Engineer: The target is a PilZ domain-containing protein from a Gammaproteobacteria bacterium.
Target sequence: MQMSATENSTQEMRGHSRVEVSEVIRVINRQTGMELGRLVNISDEGFMLLGSQPVSEDNILQLSLEFESGENNTSPIQIGVESLWCHSSNDQTQYWSGFYIIDISDEDLERVRHLTG
The binder is a nanobody, and residues are counted straight along each chain.
Starting nanobody: QVQLQESGGGLVQPGGSLRLSCAASGSIDSNYIVGWYRQVPGKERELVATIVGSNLTEFADSARGRFTISRGNAKNTVYLQMNNLKPEDTAVYYCWSLNSGGRGEETWGQGTQVTVSS

In silico complex, binder last:
């Protein structure tokens, strides 16, 4: 199954749009164990995070979305992504980073769609 | 590509307030990070504040507690409310946006001068 908005429910027939995330969801690099930042917005095709360290562009990463609050399904969402862009503050203490989702299980994709409502 | 136009700058006394407006030529929805940078001549632009969506905001330390950033009812306007202004806030203020749904394309306004002087 392709990760594409065109395969989704009626909400998804109009394409995807990013949804603001109100709860704290940490984004962890599964290969290094390091936290890249917190999730800022998300769709079933991609997301943005805000962190304290830069993320190199045009790399393939294996990430985990880890929930802080107690939800019914609190296991991490595991995703493969391509890093698309990174924007830093002028004092280089904050970094926004954007990602495209390229590998995700069907179960976890539905969890992402549930976050987008 | 979205185009941005700032307004609301001017001369104000220390302790005073100004509200800057940023009008976009199109909708600046949840796919855009929108914010304000400022630049003192001879220095690099520095981030002042950003907003994503309705209320997800970040501030530089120099602005925290004195400035607020908000969206207008129209989907194409963002405001920076600056209170308790100090001479060190004197700068050209630029509206800025980043298309987070694309490859991070940035757009800048032309800037509006804020001068804090007695």
């Amino acid at each position: 199954m392709q990760m594409s908005a065109t395969e989704n429910s009626t909400q998804e027939m109009r394409g995807h749009s990013r949804v603001e995330v109100s709860e704290v969801i940490r984004v962890i690099n599964r290969q290094t164990g390091m936290e890249l930042g917190r999730l800022v917005n998300i769709s079933d095709e991609g997301f943005m995070l805000l962190g304290s360290q830069p993320v190199s562009e045009d790399n393939i990463l294996q990430l985990s979305l880890e929930f802080e609050s107690g939800e019914n399904n609190t296991s991490p969402i595991q995703i493969g992504v391509e890093s698309l862009w990174c924007h830093s503050s002028n004092d280089q203490t904050q970094y926004w980073s954007g990602f495209y989702i390229i590998d995700i299980s069907d179960e976890d994709l539905e969890r992402v769609r549930h976050l987008t409502g | 590509q979205v185009q941005l136009q700032e307004s609301g700058g001017g001369l104000v006394q220390p302790g005073g307030s100004l509200r800057l407006s940023c009008a976009a030529s199109g909708s600046i929805d949840s796919n855009y990070i929108v914010g304000w940078y400022r630049q003192v001549p001879g220095k690099e632009r520095e981030l002042v504040a950003t907003i994503v969506g309705s209320n997800l905001t970040e501030f530089a330390d120099s602005a925290r507690g004195r400035f607020t950033i908000s969206r207008g009812n129209a989907k194409n306007t963002v405001y920076l409310q600056m209170n308790n202004l100090k001479p060190e806030d004197t700068a050209v203020y630029y509206c800025w946006s980043l298309n987070s749904g694309g490859r991070g394309e940035e757009t800048w306004g032309q800037g509006t001068q804020v001068t804090v002087s007695s």
Every structure and binding effect discussed here is computed; none of these proteins has been made or tested.

The starting nanobody is the first template, meaning the running best. The first mutant is L98I/R103S, with both replacements in the third binding loop, CDR3. In the template, Leu98 packs against the target's Trp85 and His87, and Arg103 forms a salt bridge with the target's Asp58. What happens?

Analyst: The mutant ranks worse, so the template stays. The model doesn't place the new side chains reliably enough to read their contacts. Serine carries no charge to pair with Asp58, which may contribute, but the two replacements can't be separated.

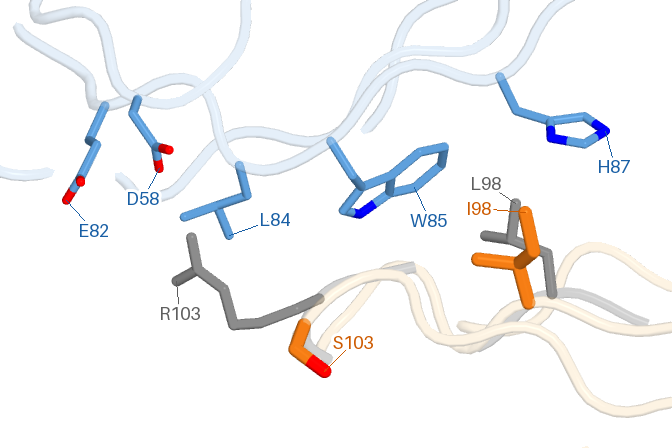
L98I/R103S with the target's Asp58, Glu82, Leu84, Trp85 and His87; old side chains are gray, new ones orange and target residues blue. Here and below, any dashes link polar atoms that lie close in one sampled model; the text follows the consensus of the predictions, so the two can differ.

Engineer: Next is S100F, alone, also in CDR3. Ser100 packs on the target's Met48 and Trp85, and its backbone hydrogen-bonds to the target's Arg18. Does a large aromatic ring work there?

Analyst: Predicted affinity decreases, and the template is unchanged. Phe100 has no trustworthy placement, so its contacts are unknown. A plausible reason is size: phenylalanine is far bulkier than the serine it replaces.

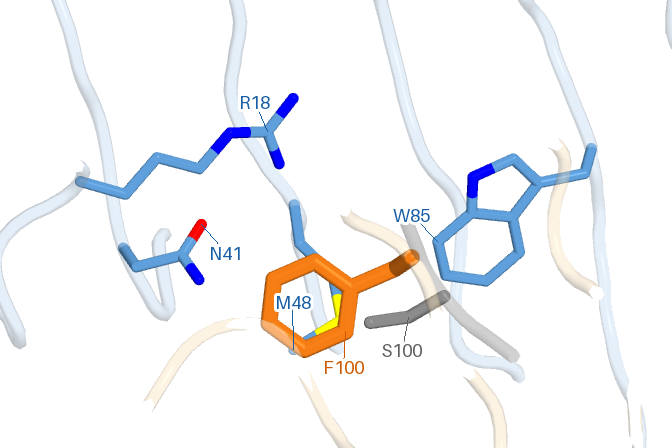
S100F with the target's Arg18, Asn41, Met48 and Trp85.

Engineer: W96F/R103K changes CDR3 twice. The binder's Trp96 packs on the target's His87, while Arg103 holds the salt bridge to Asp58. Both replacements are conservative: one keeps an aromatic ring, the other a positive charge.

Analyst: Even so, this mutant ranks worse and isn't carried forward. Neither new side chain is positioned with confidence. Keeping the charge at 103 doesn't rescue the pair, but whether the lysine or the smaller ring does the harm is unresolved.

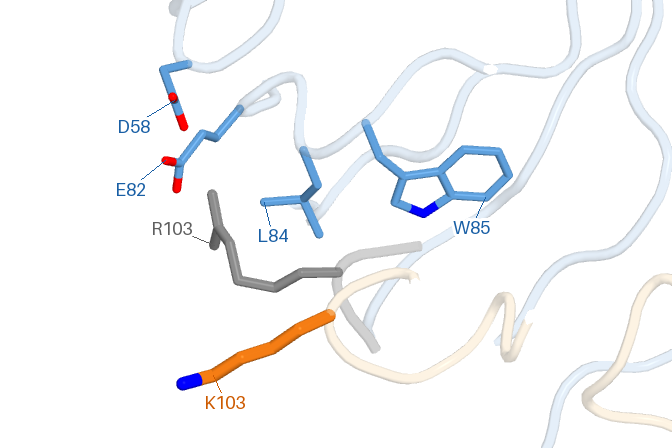
R103K, laid onto the earlier design's pose, with the target's Asp58, Glu82, Leu84 and Trp85.

Engineer: Now L56F/L98N. Leu56, in the second loop, CDR2, packs on the target's Val40. Leu98 still sits against Trp85 and His87. One replacement adds an aromatic ring; the other turns an oily side chain polar.

Analyst: The result is another decrease in predicted affinity, so the template holds. The new contacts can't be read from the model. Polar asparagine is a poorer match than leucine for Trp85's largely nonpolar surface, which could explain part of the loss, though L56F may share the blame.

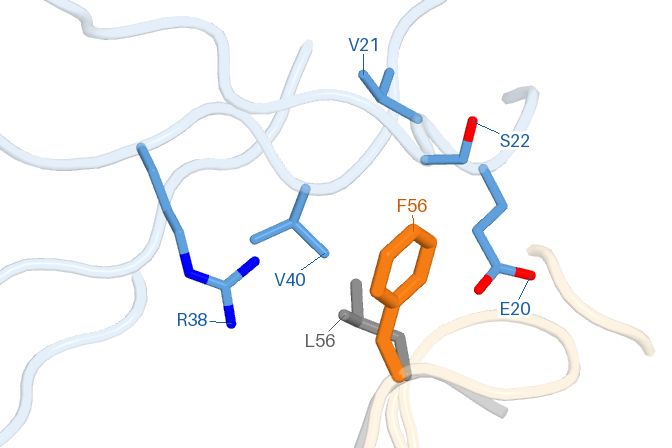
L56F, laid onto the earlier design's pose, with the target's Glu20, Val21, Ser22, Arg38 and Val40.

Engineer: N31S/G101R joins CDR1 to CDR3. Asn31 packs on the target's Arg18, and Gly101 only grazes that same arginine. What does a long, charged side chain do at 101?

Analyst: The mutant ranks better and becomes the template. Arg101's side chain hydrogen-bonds to the backbone of the target's His16 and packs on Arg18. Ser31 keeps the packing on Arg18, and the unchanged Ser100 gains a hydrogen bond to it. The arginine probably helps by supplying reach and polar groups that glycine lacks, but N31S was never tried without it.

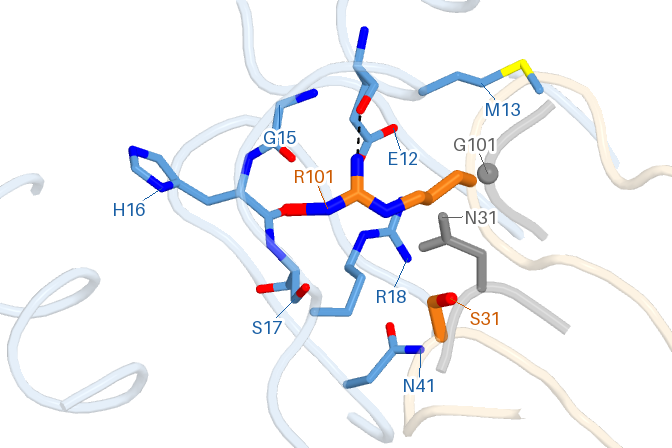
N31S/G101R with the target's Glu12, Met13, Gly15, His16, Ser17, Arg18 and Asn41.

Engineer: On that template, I33L/R103S. Ile33, in CDR1, packs on the target's Met48 and Trp96; Arg103 keeps its salt bridge with Asp58.

Analyst: Predicted affinity decreases sharply, and the template stays. Leu33 retains both of Ile33's contacts. Ser103, by contrast, merely brushes the target's Trp85, and the binder's Ser30 loses its packing on Glu20. The contacts point towards the missing salt bridge, since serine is uncharged, though the pairing prevents a firm verdict.

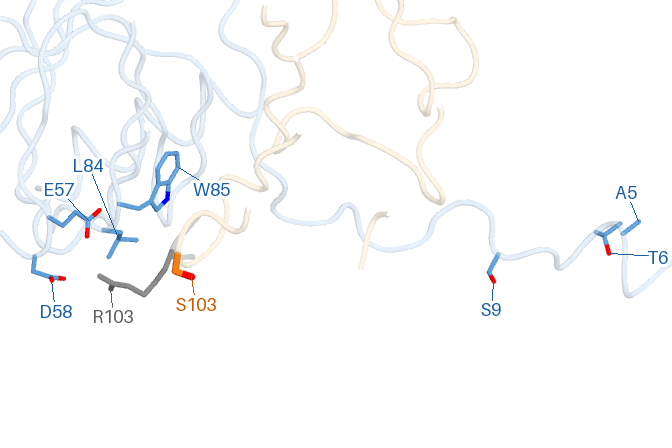
R103S with the target's Ala5, Thr6, Ser9, Glu57, Asp58, Leu84 and Trp85.

Engineer: S31N/S100E restores asparagine at 31 and puts a negative charge at 100. Ser31 packs on the target's Arg18. Ser100's side chain hydrogen-bonds to Arg18 and Asn41, its backbone hydrogen-bonds to Arg18 and Trp85, and it packs on Met48 and Trp85. Does an acid facing Arg18 pay off?

Analyst: It ranks worse, despite the salt bridge Glu100 makes with Arg18. Glu100 also keeps the side-chain bond to Asn41, the backbone bond to Trp85 and the packing on Trp85, but loses Met48. Asn31 hardly meets Arg18. Ile33 gains packing on Trp85, whereas Ser30 loses its hydrogen bonds to Arg18 and Asn41 and its packing on Glu20. The new charge pair may simply not repay those losses. The template remains.

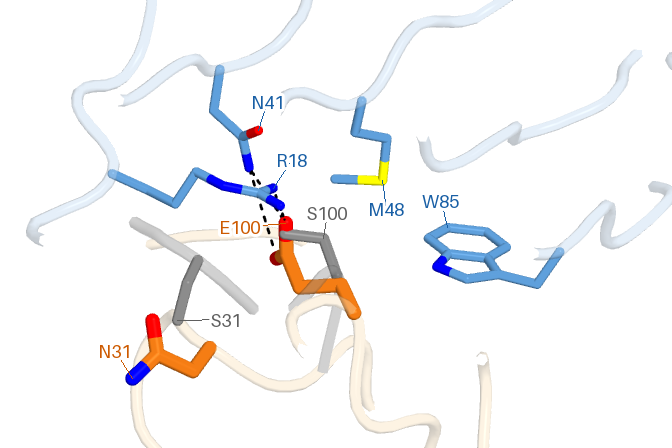
S31N/S100E with the target's Arg18, Asn41, Met48 and Trp85.

Engineer: I33F is a single replacement. Ile33 packs on the target's Met48 and Trp96. Could an aromatic ring cover more of that surface?

Analyst: It does cover more, yet predicted affinity decreases. Phe33 packs on Met48, Trp85, His87 and Trp96. Elsewhere, the binder's Leu47 gains packing on Asn90, and Glu58 gains packing on Ser89 and a hydrogen bond to Asn90's backbone. Against that, Ser30 loses its bond to Arg18's backbone, Tyr37 its bond to His87, and Val52 its packing on Val40. The larger ring probably disturbs neighbouring contacts. The template is kept.

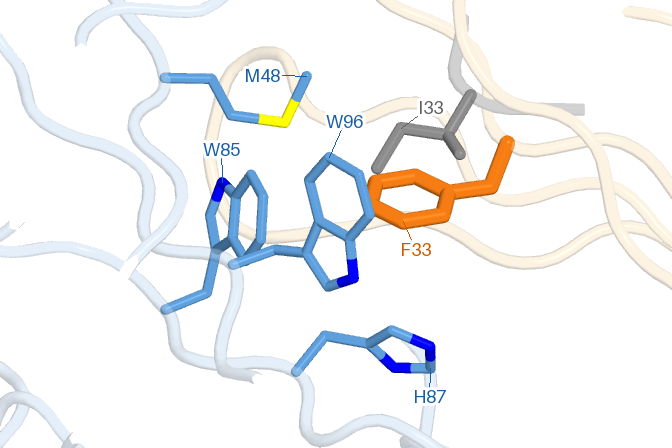
I33F with the target's Met48, Trp85, His87 and Trp96.

Engineer: G102R, again alone. Gly102 in CDR3 only skims the target's Leu84 and Trp85, so there seems little contact to lose.

Analyst: Nevertheless, the mutant ranks far worse and is dropped. Arg102 can't be located confidently. The slight contacts of Gly102 don't explain so large a drop; the likeliest cause is the bulk of arginine where glycine has no side chain.

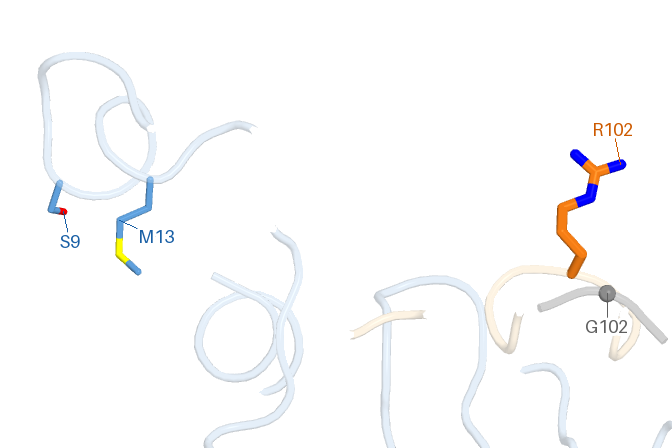
G102R with the target's Ser9 and Met13.

Engineer: R101L/R103G removes two arginines from CDR3. Arg101 hydrogen-bonds to His16's backbone and packs on the target's Arg18; Arg103 is salt-bridged to Asp58.

Analyst: This one ranks worse, leaving the template in place. Leu101 finds no lasting contact, and Gly103 just grazes the target's Trp85. Two small gains appear: the binder's Trp96 packs on the target's Trp96, and the binder's Glu106 packs on His87. Neither replacement can replicate arginine's charge or hydrogen bonding, a likely cause of the loss, but the share of each is unknown.

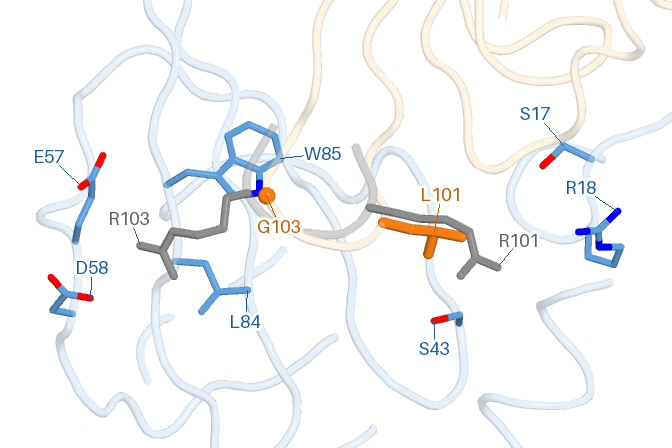
R101L/R103G with the target's Ser17, Arg18, Ser43, Glu57, Asp58, Leu84 and Trp85.

Engineer: S30A trims a hydroxyl in CDR1. Ser30's side chain hydrogen-bonds to the backbone of the target's Arg18; the residue also packs on Glu20, and its backbone bonds to Asn41.

Analyst: Predicted affinity increases, and S30A joins the template. Ala30 keeps the backbone bond to Asn41 and the packing on Glu20, and adds packing on the target's Val19. The hydrogen bond to Arg18's backbone goes, as does Ser100's backbone bond to Arg18. Nonpolar alanine may suit Val19, but the contacts alone don't fully account for the gain.

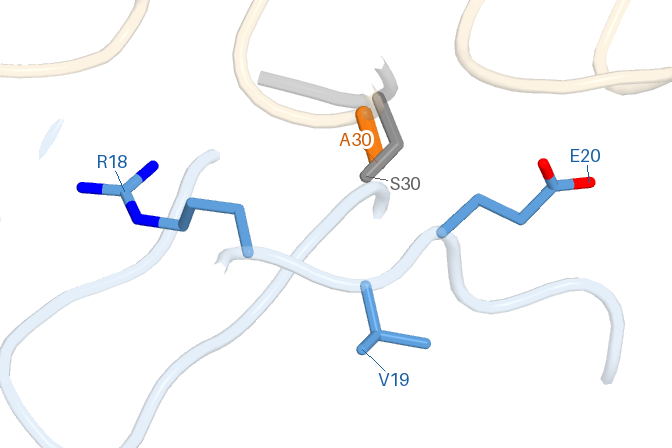
S30A with the target's Arg18, Val19 and Glu20.

Engineer: R101N/G102N puts two asparagines side by side. Arg101 bonds to His16's backbone and packs on the target's Arg18, although their like charges lie close. Gly102 barely meets Leu84 and Trp85.

Analyst: The mutant ranks far worse, so the template stands. Asn101 hydrogen-bonds to Arg18 but loses His16, while Asn102 makes no stable contact. Asparagine's shorter reach at 101 and its added bulk at 102 are both plausible causes, and they can't be told apart.

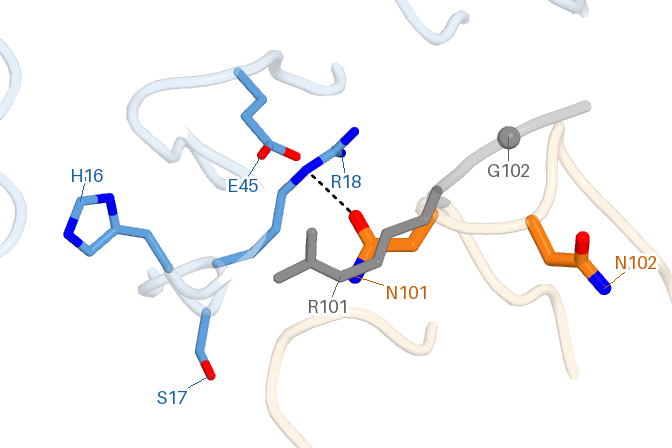
R101N/G102N with the target's His16, Ser17, Arg18 and Glu45.

Engineer: S100R tests a positive charge by itself. Ser100's side chain hydrogen-bonds to the target's Arg18 and Asn41, its backbone bonds to Trp85, and it packs on Met48 and Trp85.

Analyst: A large decrease in predicted affinity follows, and the template is retained. No dependable contacts can be given for Arg100. It is much bigger than serine and would bring a positive charge towards Arg18, so repulsion and crowding are both reasonable inferences.

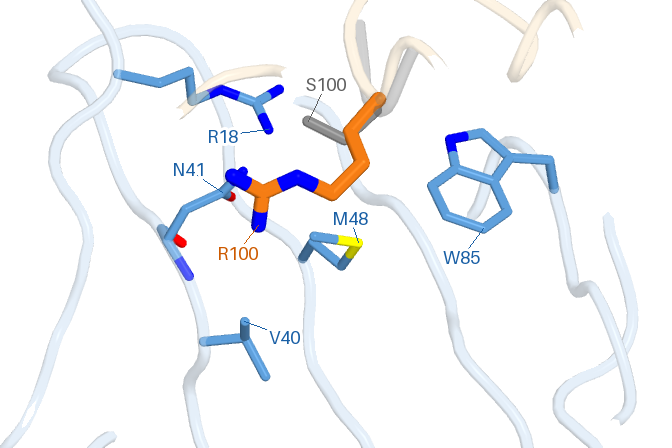
S100R, laid onto the earlier design's pose, with the target's Arg18, Val40, Asn41, Met48 and Trp85.

Engineer: E58G/S100A shortens two side chains. Glu58, in CDR2, packs on the target's Leu50, and Ser100 has the contacts just described.

Analyst: This mutant also ranks far worse and goes no further. The model is too unsure of both new residues to show their contacts. Alanine can't make serine's side-chain hydrogen bonds, a probable part of the loss, but E58G may matter too.

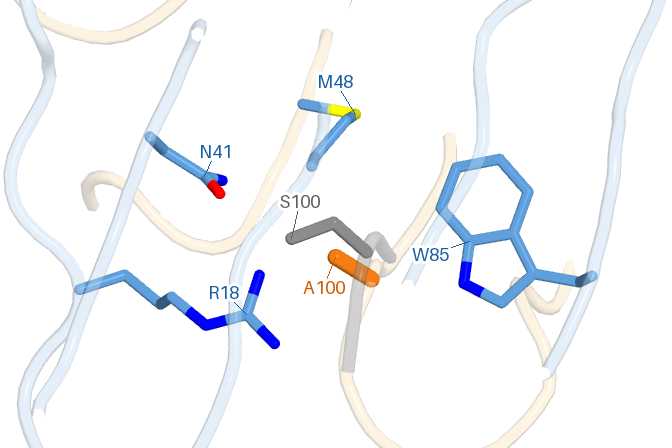
S100A, laid onto the earlier design's pose, with the target's Arg18, Asn41, Met48 and Trp85.

Engineer: G104N is a lone replacement at another CDR3 glycine. Gly104 just touches the target's Trp85.

Analyst: Predicted affinity falls far, and the template doesn't change. Asn104's position is too uncertain to interpret. So faint a contact can't explain the size of the effect; perhaps the loop has no room for a side chain here.

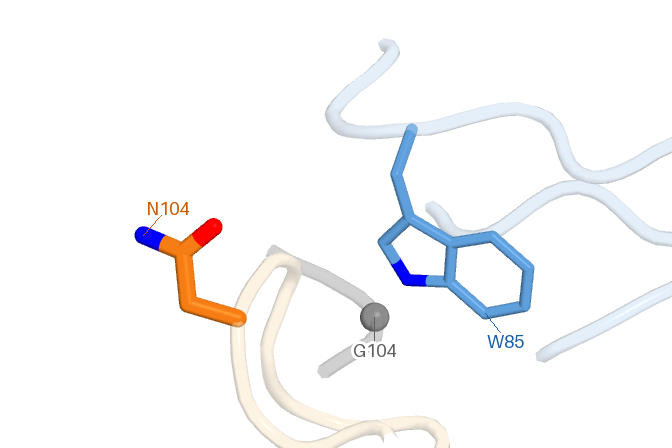
G104N, laid onto the earlier design's pose, with the target's Trp85.

Engineer: I33V/L56V makes two oily side chains slightly smaller. Ile33 packs on the target's Met48 and Trp96, and Leu56 on Val40.

Analyst: The pair ranks better and is carried forward. Val33 keeps both contacts; Val56 keeps Val40 and adds Glu20. Around them, the binder's Tyr37 packs on Asn90, Leu47 packs on Gln94, and Asn55's side chain hydrogen-bonds to Glu20. Val52 loses Val40, and Arg101 moves away from Arg18, giving up both packing and the nearby like charge. Valine probably stays oily enough for these patches while taking less space, but the benefit can't be assigned to either position.

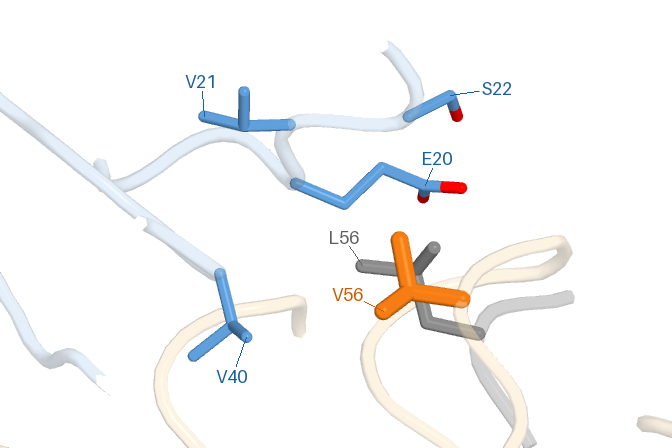
L56V with the target's Glu20, Val21, Ser22 and Val40.

Engineer: Last, S54N in CDR2. Ser54's backbone hydrogen-bonds to the target's Glu20.

Analyst: Predicted affinity is essentially unchanged, and the template keeps its serine. Asn54 makes the same backbone bond, which likely explains why the side chain matters little. Arg101 does lose packing on the target's Met13.

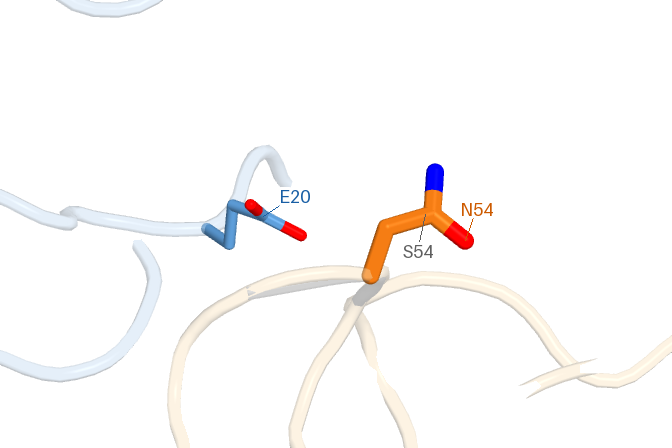
S54N with the target's Glu20.

Engineer: Which design finishes on top, and what does it sum to?

Analyst: The best is the template that came out of I33V/L56V. It carries S30A, N31S, I33V, L56V and G101R, and ranks far better than the starting nanobody, with moderate confidence in its modelled interface.
Final design: QVQLQESGGGLVQPGGSLRLSCAASGSIDASYVVGWYRQVPGKERELVATIVGSNVTEFADSARGRFTISRGNAKNTVYLQMNNLKPEDTAVYYCWSLNSRGRGEETWGQGTQVTVSS

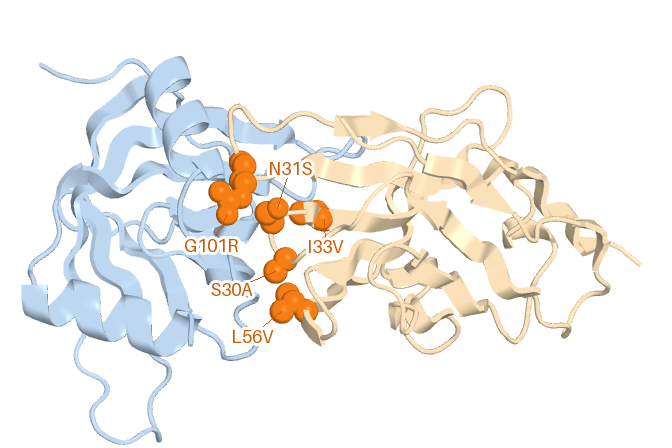
The whole final complex, with the target pale blue, the binder pale orange and the side chains that differ from the start shown as orange spheres.

Engineer: So what does this target want from a binder?

Analyst: The predictions favor a CDR3 built around a small, polar Ser100, which reaches the target's Arg18 and Asn41 and packs on Met48 and Trp85. Phenylalanine and arginine each fail there alone; glutamate and alanine fail only in pairs, so their case is less certain. Glycines at 102 and 104 are best left alone: G102R and G104N are both costly singly.

Arginine is favored at 103, where it faces the acidic Glu57 and Asp58. Serine, lysine and glycine there all belong to losing pairs, so the evidence is consistent but not isolated. Arg101 looks useful for reaching the backbone of Glu12 and His16, with the same caveat. Leu98 and the binder's Trp96 give oily and aromatic cover over Trp85, His87 and the target's Trp96; their replacements also lost only in company.

In CDR1, a compact aliphatic residue suits position 33, against Met48 and Trp96; phenylalanine is too much. Alanine at 30 is favored on its own evidence. In CDR2, valine at 56 fits beside Val40 and Glu20, though its gain came jointly with Val33. Position 54 tolerates change, while 31 and 58 remain unresolved.

Above all, avoid bulk at the CDR3 glycines, and avoid a large or positively charged side chain at 100.